# Side-chain swaps in a nanobody designed against a Leptospira protein

The target was a putative response regulator from Leptospira.

Target sequence: MTKKNILIVEDEPFLGLNIKQKIESFGFHVIAVVPSGDEAFQIVSEKVPDLILMDINLEGSLDGIETAESLREQFSVPVLFLTGFLDETSKQRINQNSSYAYLMKPFSTDQLKEAVTGFMV

Starting nanobody, numbered sequentially: QVQLVESGGGLVQAGGSLRLSCAASGFTGNFRVSGWYRQAPGKQRELVAAIFLGGRPYYGDSVKGRFTISRGNAKNTVYLQMNSLSVEDTAVYYCARIADGQLAFGDEDVYDYWGQGTQVTVSS

Predicted structure:
């Protein structure tokens, strides 16, 4: 069975590496860890992943939800958002699309594993 | 308002089988996760099984291989087939569902809706 490909979008390098290590230990392939929506767009344009792990609280002008919405204009890829805070407006935006889901930080390794595995069919 | 109604509980001899069902009313969207919890006397409530919108199941270690969670043809019905029952399976079984996009489904606090519960009693 071909490994599922995952893109990680996270602007804190230590956290991005930590998530990558966990994802790889679950048996998935991480195609990249990128710090921004622009870099995420470049990666997805070259190879569409099976899942994007997206930190909502990205540094810069676009947050993770805005990045996912921009990607959605051209690509059909599920997004699992990782966030320490989620206001009601953002929650509603995520809930309107069944291809979006989220995990609240802090989350355990087991919680990450079960969410990633369950969300990818 | 959203209501979850469990059925199929009852008394069964050890080694027997039961099928629980959970019907939802008053909800027009899709539940992201549908699950079964149980609470035995004097014990904390525990997750037994869950099924994601995409159909992937999860089972607790104590029931893996014996229980099967499935979704009915109508998206509002979820089943729990319980085989090879033992007295340790005696509990009140609760249907619980997540409509929100939160995927920490092992945390009972993230479930938006709960049923009233149905008693399962396994006699030796």
């Amino acid at each position: 069975m071909t490994k599922k490909n995952i893109l990680i979008v996270e602007d804190e390098p230590f956290l991005g590496l930590n998530i990558k290590q966990k994802i790889e230990s679950f048996g998935f392939h991480v195609i990249a860890v990128v710090p921004s929506g622009d870099e995420a767009f470049q990666i997805v344009s070259e190879k569409v992943p099976d899942l994007i792990l997206m930190d909502i609280n990205l540094e810069g002008s676009l947050d993770g939800i805005e990045t996912a919405e921009s990607l959605r204009e051209q690509f059909s890829v599920p997004v699992l958002f990782l966030t320490g805070f989620l206001d009601e407006t953002s929650k509603q935006r995520i809930n309107q699309n069944s291809s979006y889901a989220y995990l609240m930080k802090p989350f355990s390794t087991d919680q990450l594993k079960e969410a990633v595995t369950g969300f990818m069919v | 308002q959203v209501q979850l109604v469990e059925s199929g509980g009852g008394l069964v001899q050890a080694g027997g089988s039961l099928r629980l069902s959970c019907a939802a009313s008053g909800f027009t969207g899709n539940f992201r996760v549908s699950g079964w919890y149980r609470q035995a006397p004097g014990k904390q409530r525990e997750l037994v099984a869950a099924i994601f919108l995409g159909g992937r199941p999860y089972y607790g270690d104590s029931v893996k291989g014996r229980f099967t969670i499935s979704r009915g043809n109508a998206k509002n019905t979820v089943y729990l087939q319980m085989n090879s029952l033992s007295v340790e399976d005696t509990a009140v079984y609760y249907c619980a569902r997540i409509a929100d996009g939160q995927l920490a489904f092992g945390d009972e606090d993230v479930y938006d809706y709960w049923g009233q519960g149905t008693q399962v009693t396994v006699s030796s």

However plausible, the structures and binding effects described here were predicted, not measured.

## 1. p.Gln102Arg

The first swap replaced the binder's Gln102, a CDR3 residue that rested against target Tyr102. All told, the mutant was predicted to bind more weakly than the starting nanobody, which remained the working design. No reliable pose emerged, but the longer, charged arginine may have fitted poorly beside the ring.

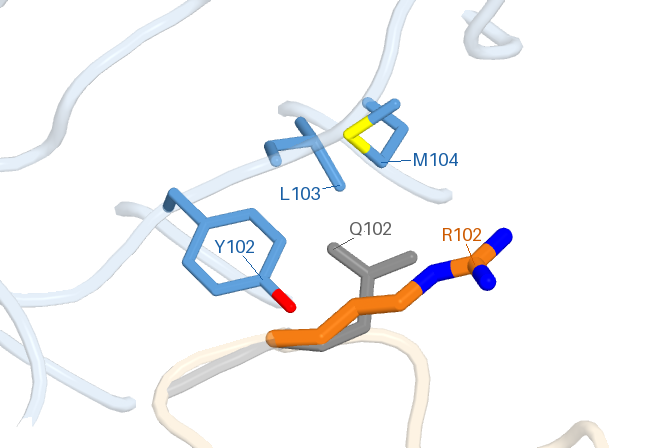
The p.Gln102Arg swap, with the old side chain gray, the new one orange, and target Tyr102, Leu103 and Met104 blue. Here and below, any dashes link polar atoms that lie close in one sampled model; a bond that most other predictions lack is treated as absent in the text.

## 2. p.Gly101Trp

In CDR3, the backbone of Gly101 hydrogen-bonded to target Asn95 and to the backbone of target Tyr102. Incorporating p.Gly101Trp was expected to reduce affinity sharply. The mutant could not be placed with confidence; backbones paired so closely probably left no room for an indole.

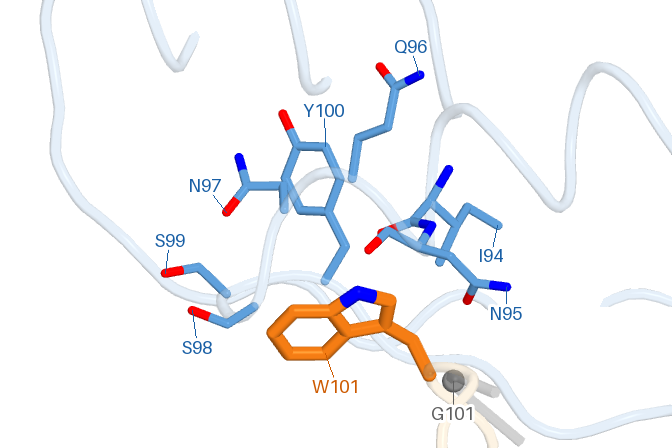
The p.Gly101Trp mutant laid onto the working design's pose, with target Ile94 through Tyr100.

## 3. p.Tyr58Arg + p.Gly101Ile

Tyr58 in CDR2 lay against target Glu114, while binder Gly101 bonded to target Asn95 and Tyr102. With both swaps made, binding was predicted to be far poorer. The pose was uncertain. Branched isoleucine may have crowded the paired backbones, although its effect could not be separated from the loss of the tyrosine.

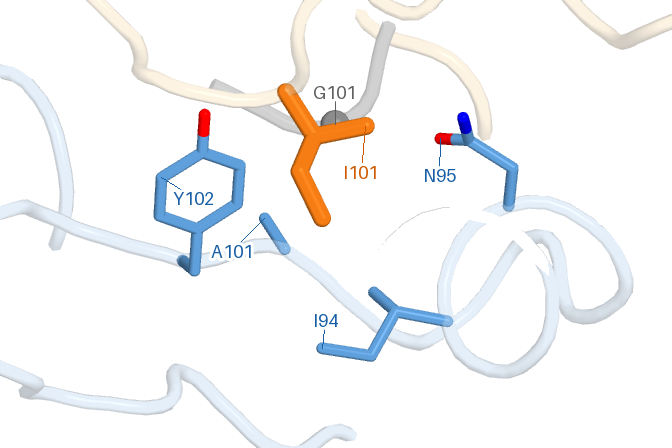
The p.Gly101Ile swap with target Ile94, Asn95, Ala101 and Tyr102.

## 4. p.Arg32Thr + p.Phe52Ser

Arg32 in CDR1 hydrogen-bonded to the target backbone at Asn97 and Tyr100, and Phe52 in CDR2 covered target Gly118. The pair of swaps was computed to be highly unfavorable for binding. No dependable complex resulted. Both replacements were shorter and plausibly fell short of the original partners.

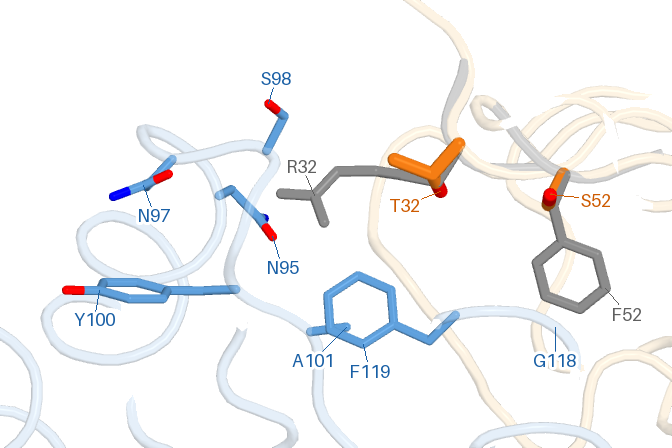
The p.Arg32Thr + p.Phe52Ser mutant laid onto the working design's pose, with target Asn97, Tyr100 and Gly118.

## 5. p.Phe52Leu + p.Ala104Phe

Binder Phe52 met target Gly118, whereas Ala104 in CDR3 only grazed target Leu103 and Gln111. Against the working design, this mutant lost heavily on predicted affinity. Without a trustworthy pose, it was unclear whether removing one ring or adding the other mattered more.

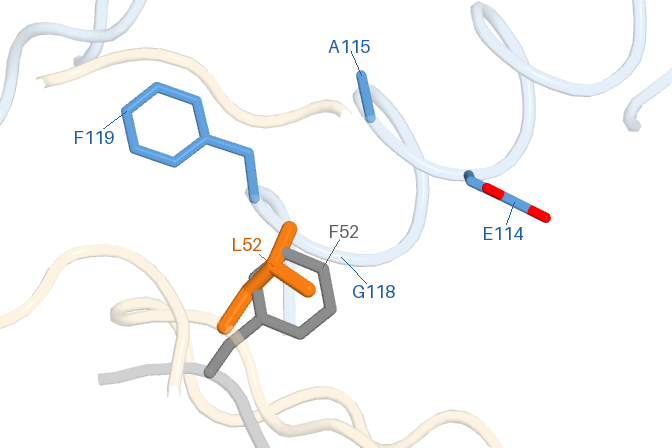
The p.Phe52Leu swap with target Glu114, Ala115, Gly118 and Phe119.

## 6. p.Ala104Asn

Here binder Ala104, in glancing contact with target Leu103 and Gln111, was replaced alone. The mutant appeared, as modelled, to bind far more strongly, and it became the working design. Asn104 settled against target Leu103 and hydrogen-bonded to the backbone of target Met104, a residue that binder Gln102 now also touched. The small amide probably supplied a partner for an exposed backbone group, which alanine's methyl could not do.

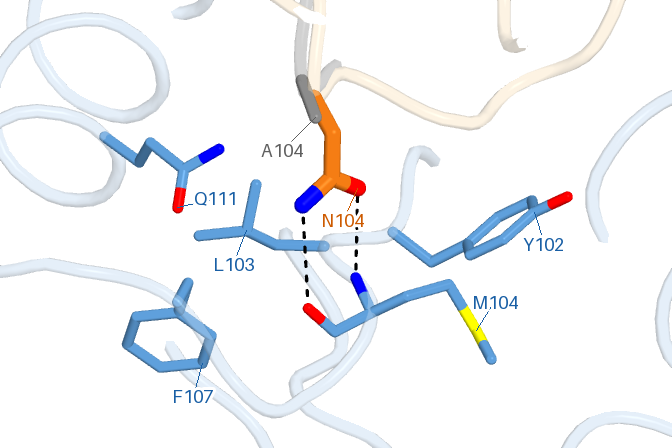
The p.Ala104Asn swap with target Leu103, Met104 and Gln111.

## 7. p.Gly101Leu

Leucine replaced binder Gly101, the backbone partner of target Asn95 and Tyr102. All told, the mutant was predicted to bind far more weakly than the working design. Its placement was unresolved, but the result suggested that even a side chain smaller than tryptophan's could disrupt the pairing.

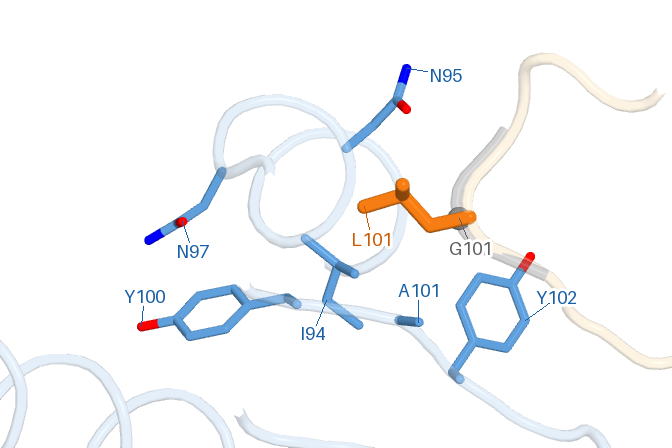
The p.Gly101Leu swap with target Asn95, Tyr100 and Tyr102.

## 8. p.Phe52Met + p.Gly101Trp

These swaps altered binder Phe52, which lay on target Gly118, and binder Gly101, which bonded to target Asn95 and Tyr102. Incorporating both was expected to reduce affinity greatly. No convincing pose was found. Tryptophan had been damaging alone and could have accounted for the loss, leaving methionine's effect unknown.

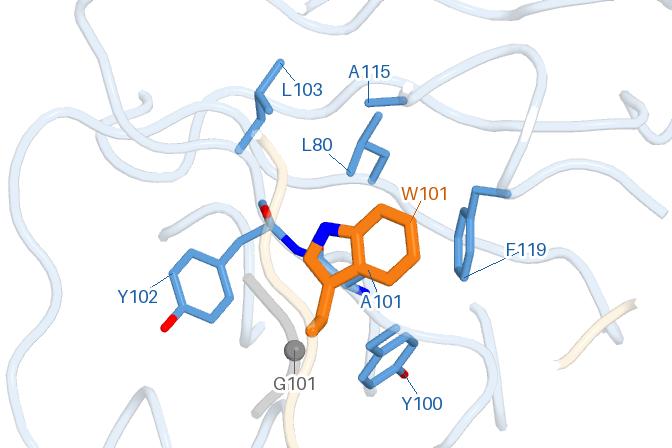
The p.Gly101Trp swap, with the mutant laid onto the working design's pose, and target Leu80, Tyr102 and Phe119.

## 9. p.Arg56Asn + p.Gln102Asn

Arg56 in CDR2 leaned on target Thr117 and Gly118, and binder Gln102 on target Tyr102 and Met104. With both swaps made, binding was predicted to be better, and both were carried forward. Asn56 stayed against target Gly118 and hydrogen-bonded to the target backbone at Thr117, Gly118 and Met120, while binder Asn102 retained only target Tyr102. A short amide may have suited the backbone exposed at the helix end, though neither swap was tested alone.

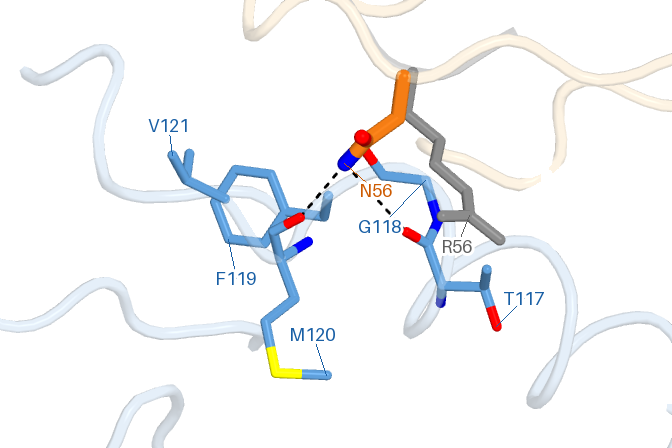
The p.Arg56Asn swap with target Thr117 through Val121.

## 10. p.Phe52Gln + p.Gly101Trp

Glutamine replaced the binder's ring over target Gly118, and tryptophan replaced the glycine bonded to target Asn95 and Tyr102. The combination was computed to be strongly unfavorable for binding. New contacts could not be assigned, but crowding at binder position 101 was again a plausible cause.

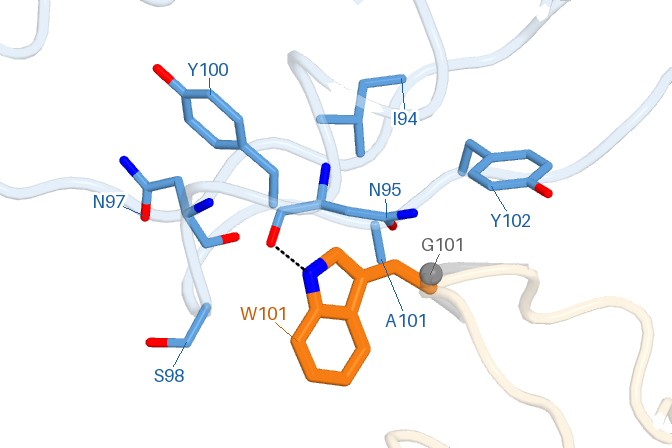
The p.Gly101Trp swap with target Asn95, Asn97, Tyr100 and Tyr102.

## 11. p.Asn104Ile

Binder Asn104 touched target Leu103 and bonded to the backbone of target Met104. Against the working design, the isoleucine mutant lost by a wide margin on predicted affinity. Ile104 contacted target Leu103 and Gln111, and binder Leu103 gained contact with target Ala115, but the hydrogen bond disappeared. Added hydrophobic contact apparently could not replace it.

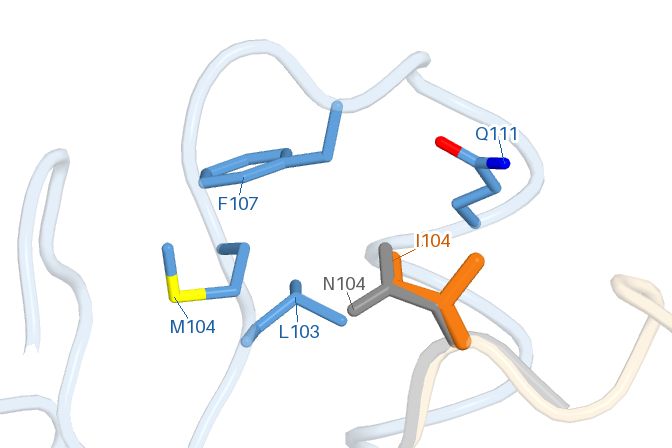
The p.Asn104Ile swap with target Leu103, Met104, Phe107 and Gln111.

## 12. p.Phe52Lys

Binder Phe52, resting on target Gly118, was changed by itself. In the prediction, the mutant seemed to bind much less strongly than the working design. Lys52 lay against target Gly118 and Phe119, and binder Leu103 reached target Ala115. However, binder Arg32 lost its bond to the target backbone at Asn97, as did binder Asn56 at Thr117 and Gly118. A flexible, charged chain in place of the ring may have unsettled the neighboring loops.

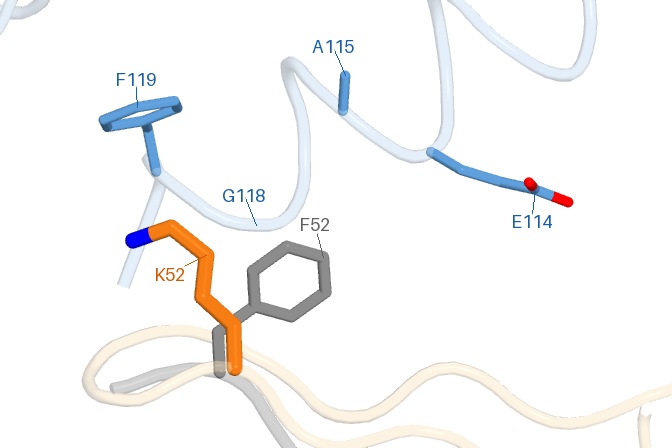
The p.Phe52Lys swap with target Glu114, Ala115, Gly118 and Phe119.

## 13. p.Gly101Met + p.Phe105Tyr

Within CDR3, Gly101 bonded to target Asn95 and Tyr102, and Phe105 sat against target Glu114. All told, the mutant was predicted to bind far more weakly. It yielded no reliable pose. Even flexible methionine was probably too large, although the added hydroxyl may also have contributed.

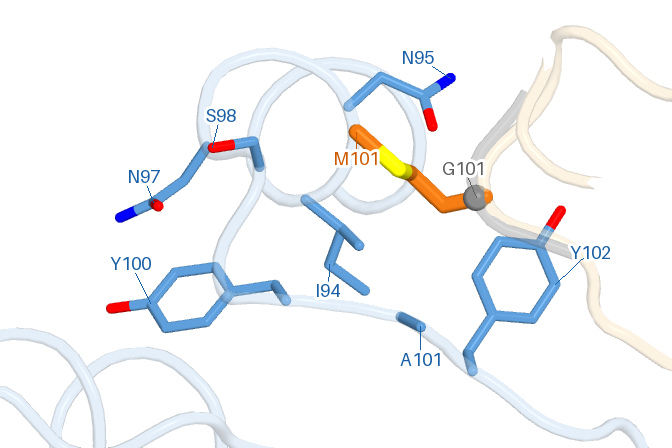
The p.Gly101Met swap with target Ile94, Asn95, Tyr100 and Tyr102.

## 14. p.Arg32Lys + p.Phe105Ser

Binder Arg32 bonded to the target backbone at Asn97 and Tyr100, while binder Phe105 abutted target Glu114. Incorporating these swaps was expected to reduce affinity severely. The geometry remained uncertain. Lysine kept the charge but lacked arginine's forked hydrogen-bond donors, and serine removed an aromatic surface; either could have mattered.

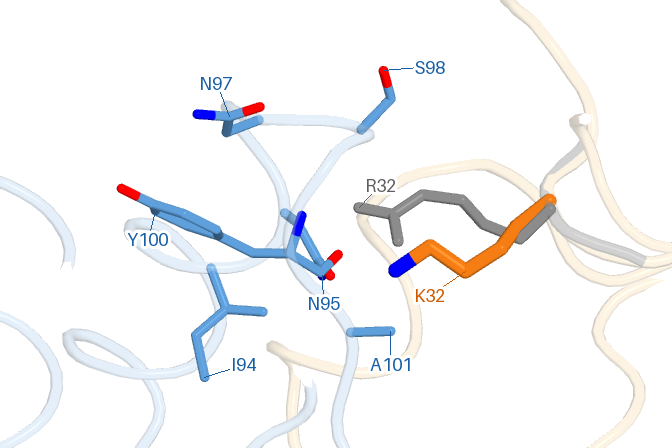
The p.Arg32Lys swap, with the mutant laid onto the working design's pose, and target Asn95, Asn97 and Tyr100.

## 15. p.Pro57Thr + p.Gly106Thr

Neither Pro57 in CDR2 nor Gly106 in CDR3 touched the target consistently. With both swaps made, binding was predicted to be far better, and the mutant became the working design. Thr106 hydrogen-bonded to target Gln111, whereas Thr57 only brushed target Glu114.

Binder Phe52 shifted from target Gly118 to Glu114, whose side chain and backbone both gained bonds with binder Asn56. Bonds to the target backbone were lost at Asn97 (from Arg32) and Thr117 (from Asn56). The gain may have come from the hydroxyl of Thr106, from CDR2 resettling without its proline, or from both.

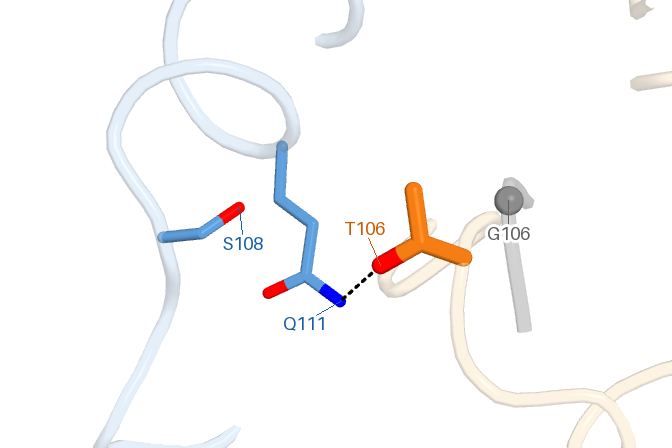
The p.Gly106Thr swap with target Ser108 and Gln111.

## The resulting design and the target's preferences

The best design carried p.Arg56Asn + p.Pro57Thr + p.Gln102Asn + p.Ala104Asn + p.Gly106Thr. It had a confidently modelled interface and was predicted to bind far more strongly than the starting nanobody.

Final sequence: QVQLVESGGGLVQAGGSLRLSCAASGFTGNFRVSGWYRQAPGKQRELVAAIFLGGNTYYGDSVKGRFTISRGNAKNTVYLQMNSLSVEDTAVYYCARIADGNLNFTDEDVYDYWGQGTQVTVSS

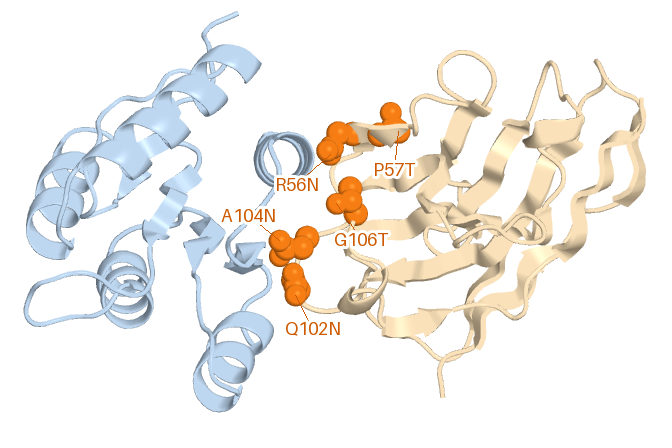
The final complex, with the target pale blue, the binder pale orange, and side chains that differ from the start as orange spheres.

The predictions favored a CDR3 running along the target's strand, with binder Gly101 and Leu103 paired to the backbone of target Tyr102 and the leucine side chain against target Ala101 and Ala115. Beside this segment they favored small polar binder residues: Asn104, bonded to target Met104 and Gln111, and Thr106, also bonded to Gln111. On the target's helix, Glu114 was met by the binder's aromatic Phe52 and Phe105 and the amide of Asn56, while binder Arg32 reached the backbone of target Tyr100. Of the retained swaps, only p.Ala104Asn was assessed alone.

The predictions argued against bulk at binder position 101, arginine at 102, isoleucine at 104 and lysine at 52. Less certainly, since those swaps came in pairs, they also discouraged replacing Arg32, Tyr58 or Phe105. Overall, they favored keeping Gly101 and the aromatic contacts while placing short, neutral hydrogen-bonding side chains around them.